# A helical minibinder against bacterial spermidine synthase

The target is a bacterial spermidine synthase, possibly a single domain of it, and the binder is a helical protein of 76 residues.

Target: MKAQIYNWHGWCGETEPDRLRAYYLEALAACGFKVLRIAEHYFTPQGYTALFLLAESHFAIHTFPEHSRTYLELSSCVPLPFARFTADFTADTTPNP

Starting binder: GSHSLSLEEALRIVDEVAEKYGASPEIKRLLRREAERLLHAMEALLAHMSPEEAAEIIREVLERTAEALVEEERAQ

The site is a face of β-strands with adjoining loops. It presents hydrophobic target residues such as Ile5, Phe43, Leu51 and Leu53 among polar ones such as Asn7, Arg37, His58 and His62. The binder meets it mainly with its second and third helices.

Nothing here is measured in a laboratory: structures and outcomes alike are computed. Each trial edits the best design so far, called the reference, and is compared with it.

## Trial 1: A44P and E72Q

With A44P and E72Q, computed binding goes up. In helix 2, Pro44 keeps alanine's contacts with target Phe43 and Thr49, and its ring also reaches target His62. In helix 3, Glu72 only grazed target Met1, whereas Gln72 hydrogen-bonds to the backbone of target Cys77. Either gain could be responsible, and both edits enter the reference.

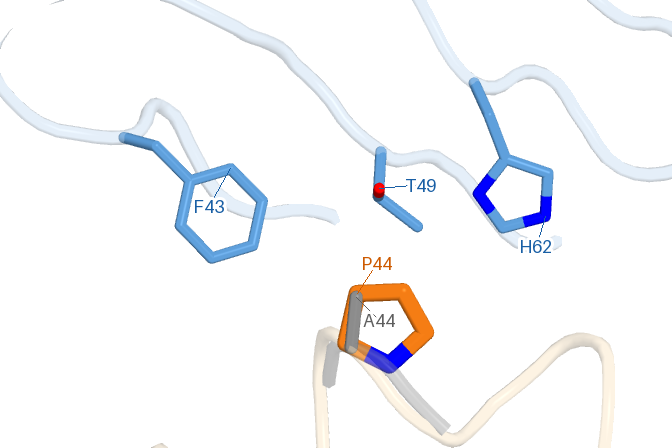
A44P beside target Phe43, Thr49 and His62, with the old side chain gray, the new one orange and target residues blue. Throughout, dashed lines are the polar contacts of just the one model drawn; the text counts only contacts that most of the models share.

## Trial 2: L30T and R37Q

L30T and R37Q are computed to be strongly unfavorable. The variant has no reliable pose, so only the former contacts are known. In helix 2, binder Leu30 lay against target Gln4 and Ile5, and binder Arg37 hydrogen-bonded to target Asn7. Shortening both side chains may weaken neighboring anchors. The reference stands.

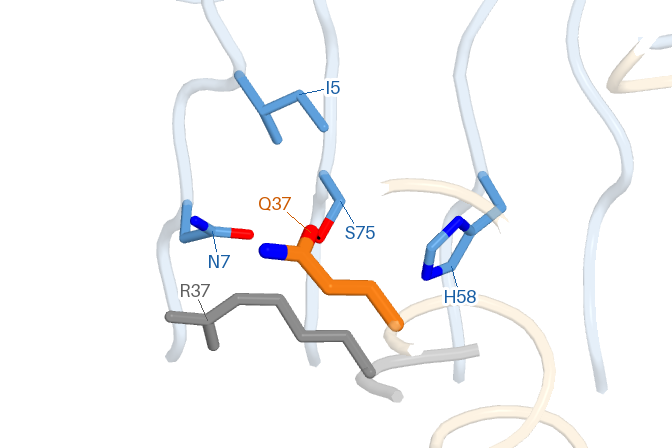
R37Q with target Ile5, Asn7, His58 and Ser75.

## Trial 3: R37K and H48N

The variant carrying R37K and H48N comes out far behind in the prediction and is dropped. Binder Lys37 still touches target Asn7 but loses arginine's hydrogen bond, suggesting that positive charge alone is insufficient. In the loop after helix 2, Asn48 touches target His41 as histidine did, though its smaller surface could also contribute to the loss.

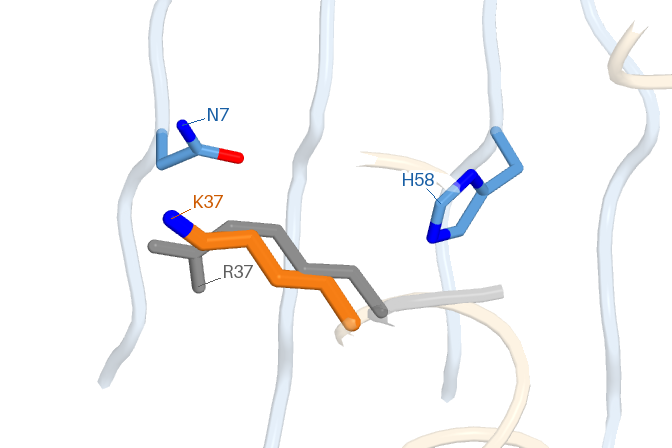
R37K with target Asn7 and His58.

## Trial 4: L38Q and T65Q

Predicted affinity falls sharply with L38Q and T65Q, and no dependable pose emerges. Binder Leu38 rested on target Leu51 and His58, where a polar amide probably fits poorly. Binder Thr65 only brushed target Ile5, Glu56, Ser57 and Cys77, but a longer glutamine might crowd them. Neither edit is kept.

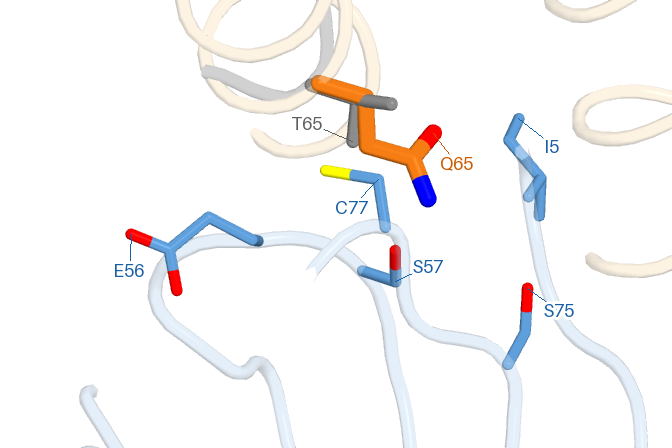
T65Q, with the variant laid onto the reference pose, near target Ile5, Glu56, Ser57, Ser75 and Cys77.

## Trial 5: R64E and E73V

R64E and E73V are predicted to destabilize the complex and are set aside. In helix 3, Glu64 touches target Leu36 and Ala55 as arginine did, and Val73 remains marginal to target Ala3. Binder Val61 even gains contact with target Leu53, so the contacts do not explain the loss.

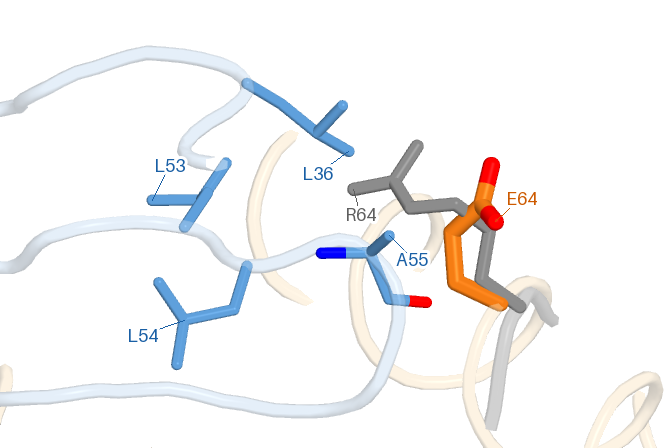
R64E with target Leu36, Leu53, Leu54 and Ala55.

## Trial 6: A68S and Q76L

A68S and Q76L leave computed binding about the same. Binder Ser68, like alanine, only skims target Glu56 and Cys77, now also Val78. At the binder's C-terminus, Leu76 adds target Lys2 to the existing Met1 contact. These peripheral positions seem tolerant, and the reference is unchanged.

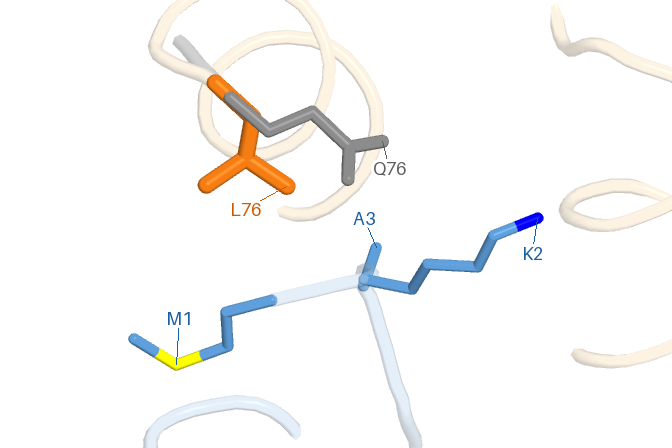
Q76L with target Met1, Lys2 and Ala3.

## Trial 7: R37H and M42F

Together, R37H and M42F are computed to be roughly neutral. Binder His37 hydrogen-bonds to target Glu73 in place of arginine's bond to Asn7. Binder Met42 touched only target Leu51, while Phe42 also covers Thr49, His58, Ala60 and His62. However, binder Leu30, Leu38 and Pro44 each lose a contact, so gains and losses may cancel. Arginine is evidently replaceable in this setting, but the pair is not adopted.

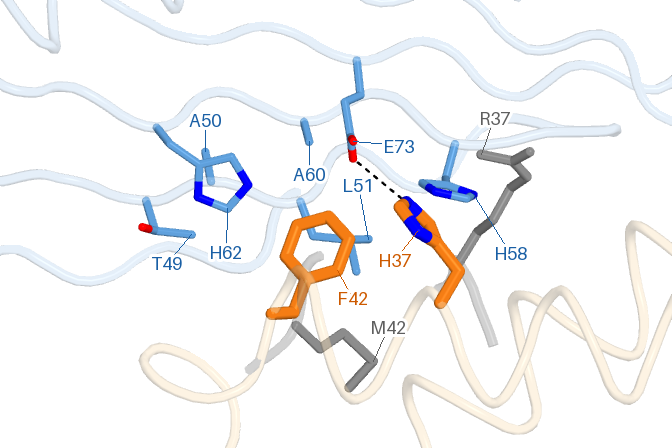
M42F and R37H with target Thr49, Ala50, Leu51, His58, Ala60, His62 and Glu73.

## Trial 8: I27E and E60R

I27E and E60R are predicted to destabilize the complex severely, leaving its pose uncertain. Binder Ile27 touched target Ala3, and binder Glu60 formed a salt bridge with target Arg37. Reversing that charge would set two arginines together, a plausible cause, although the new charge at position 27 may also matter. Both edits are discarded.

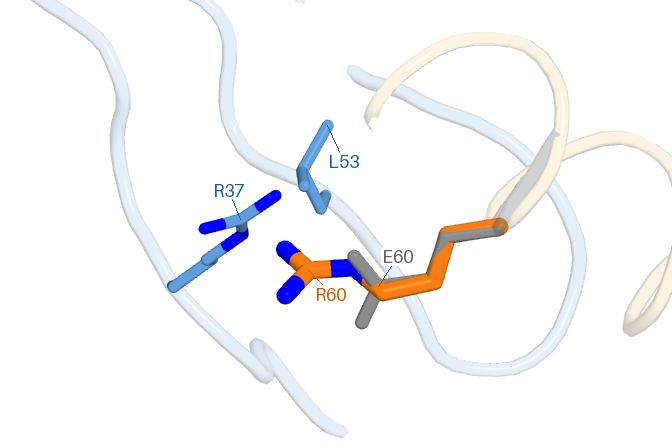
E60R, with the variant laid onto the reference pose, near target Arg37 and Leu53.

## Trial 9: L38I and V61H

With L38I and V61H, the design comes out ahead in the prediction. Binder Ile38 preserves leucine's packing against target Leu51 and His58. In helix 3, Val61 touched only target Ser57, whereas His61 spans Leu53, Ser57 and His58 and hydrogen-bonds to the last. Nearby, binder Ile57 shifts from target Leu53 to Arg37, and binder Glu60 picks up Leu53.

A ring that both fills space and offers a polar partner appears to suit this mixed surface, though its effect is not isolated. This variant becomes the reference.

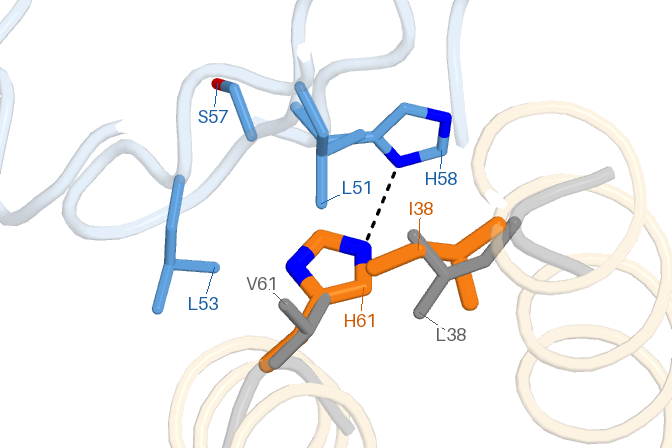
V61H and L38I with target Leu51, Leu53, Ser57 and His58.

## Trial 10: I27K and I57F

Computed binding goes down with I27K and I57F, so neither is retained. Binder Lys27 reaches target Ala3, where isoleucine now has no steady contact. Binder Phe57 extends beyond target Arg37 to Ala39, Leu51 and Leu53. Binder Leu69 and Gln76 lose target Gln4 and Lys2, respectively, but the contacts give no clear explanation: broader packing does not ensure a better prediction.

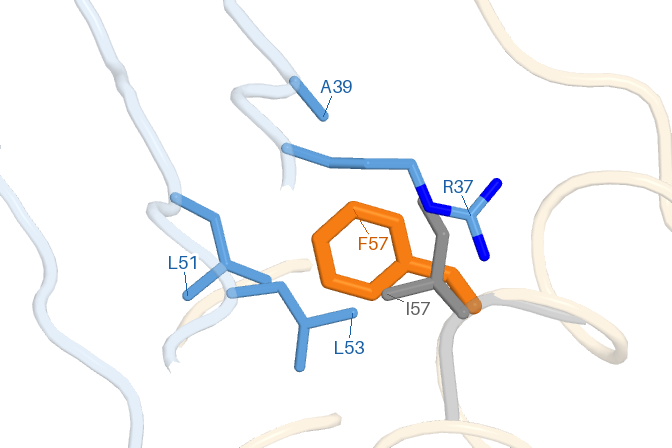
I57F with target Arg37, Ala39, Leu51 and Leu53.

## Trial 11: I27Y and P44Q

The pair I27Y and P44Q is computed to be unfavorable. Binder Tyr27 gains a contact with target Ala3. Binder Gln44 keeps target Phe43 and hydrogen-bonds to Thr49, but gives up proline's packing on Thr49 and His62. Binder Leu69 also loses target Gln4 and Ile5. The new bond may not repay the lost packing, and the reference holds.

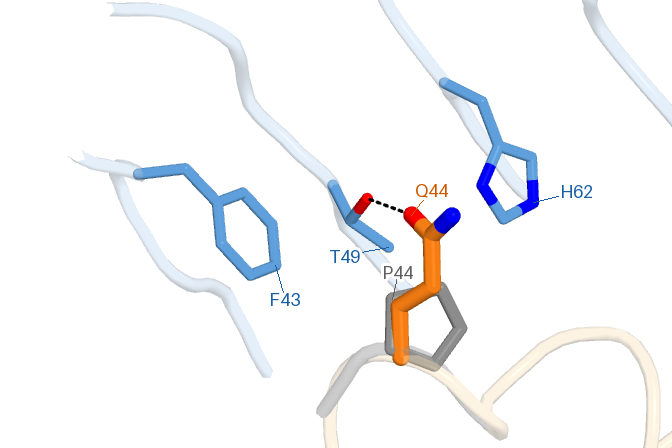
P44Q with target Phe43, Thr49 and His62.

## Trial 12: P44E and L45M

P44E and L45M make predicted affinity fall steeply. Of proline's partners, binder Glu44 retains only target Phe43. Binder Met45 keeps leucine's contacts with target Ala39 and Thr49, but exchanges Glu40 and His41 for Ala50. This end of helix 2 seems to prefer compact nonpolar shapes to long, flexible ones. The edits are not carried forward.

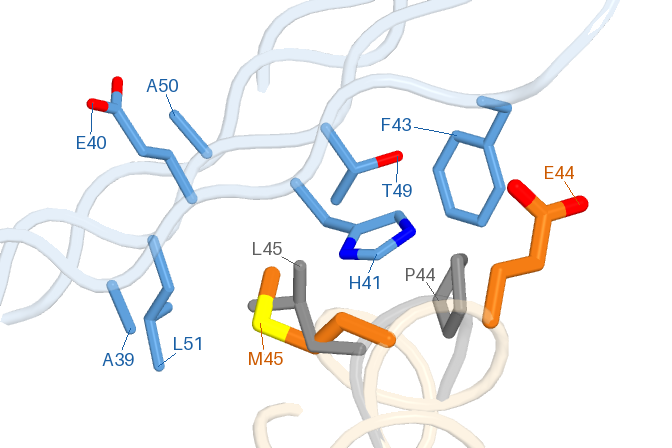
L45M and P44E with target Ala39, Glu40, His41, Phe43, Thr49, Ala50 and Leu51.

## Trial 13: E60F and Q72E

A design with E60F and Q72E lands far behind in the prediction, without a trustworthy pose, and is dropped. Binder Phe60 cannot form the salt bridge to target Arg37, and binder Glu72 lacks the amide that bonded to the target Cys77 backbone. Since the starting design docked with Glu72, suspicion falls more on position 60.

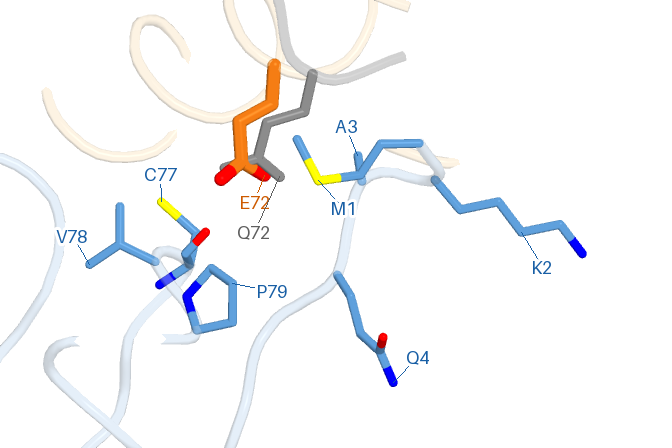
Q72E with target Met1, Lys2, Ala3, Gln4, Cys77, Val78 and Pro79.

## Trial 14: L30I and L69F

Predicted affinity falls with L30I and L69F. Binder Ile30 adds target Ala3 to its Ile5 contact, and binder Phe69 meets target Ala3, Gln4, Ile5 and Cys77 as leucine did. Yet binder Gln72 loses its backbone hydrogen bond, and Gln76 leaves target Met1 and Lys2. The bulkier ring may displace the end of helix 3. The reference stays.

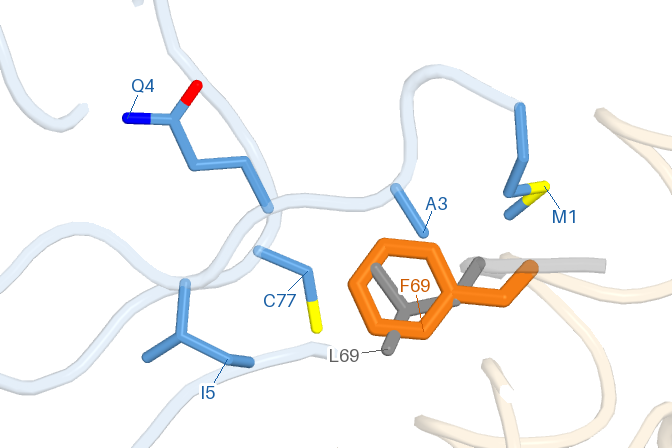
L69F with target Met1, Ala3, Gln4, Ile5 and Cys77.

## Trial 15: E34R and M42L

E34R and M42L come out behind in the prediction and are left out. Binder Glu34 hydrogen-bonded to target His58 and Ser75. Arg34 keeps Ser75 and adds backbone bonds to target Glu56 and Ser75, but loses His58, as does binder Ile38. Binder Leu42 touches target Leu51 as methionine did. Reduced engagement of target His58 may outweigh the new bonds.

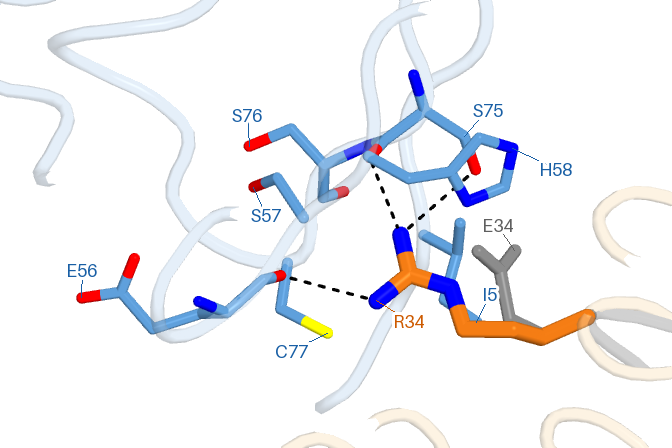
E34R with target Ile5, Glu56, Ser57, His58, Ser75, Ser76 and Cys77.

## Trial 16: I38N and T65S

With I38N and T65S, computed binding goes down markedly, and the pair is rejected. Binder Asn38 scarcely reaches target Leu51 and His58, against which isoleucine packed, and binder His61 loses its hydrogen bond to His58. Binder Ser65 loses only a faint contact with target Ile5. As in trial 4, a polar residue at position 38 is the likelier cause, although position 65 changes both times.

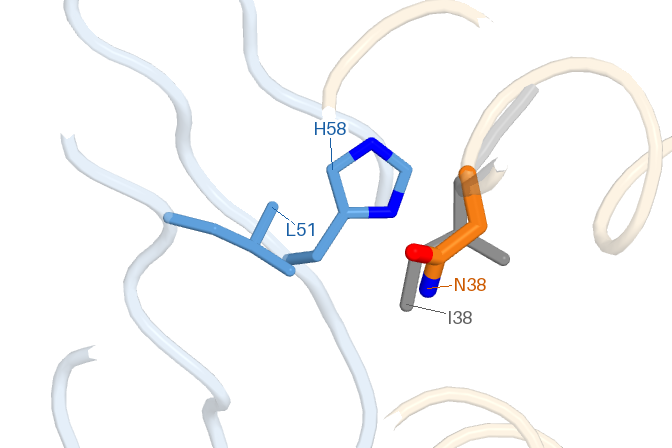
I38N with target Leu51 and His58.

## The resulting design

The best design is that of trial 9, carrying L38I, A44P, V61H and E72Q. It comes out far ahead of the start in the prediction, with a confidently modelled interface.

Final binder: GSHSLSLEEALRIVDEVAEKYGASPEIKRLLRREAERILHAMEPLLAHMSPEEAAEIIREHLERTAEALVEQERAQ

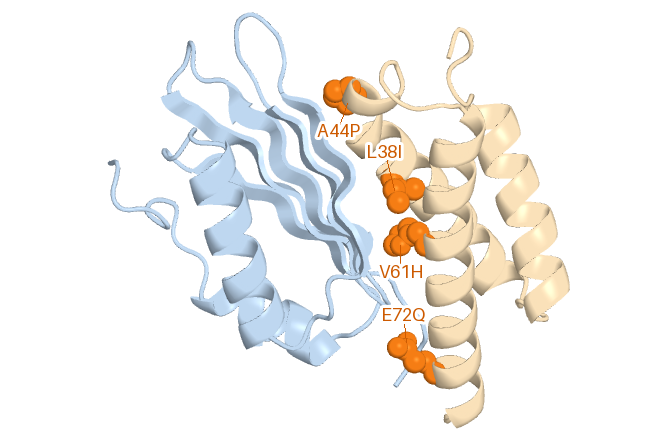
The final complex, with the target pale blue, the binder pale orange and side chains that differ from the start as orange spheres.

## What the target wants

Because the edits came in pairs, preferences at single positions remain inferences. At the center, the predictions favor engaging target Leu51 and His58 with a branched hydrophobic residue at binder position 38, glutamate at 34 and histidine at 61. Toward target Phe43 and Thr49, they favor proline at 44 and leucine at 45. Leucines at 30 and 69 cover target Ile5.

The favored polar contacts are an acid at binder position 60 facing target Arg37, an amide at 72 for the target Cys77 backbone, and a hydrogen-bonding residue at 37, either arginine or, alongside Phe42, histidine.

The predictions argue against amides at binder position 38, long polar side chains at 44 and losing the acid at 60. Extra aromatic bulk at 57 or 69 also accompanies losses, even where it preserves or widens local contact.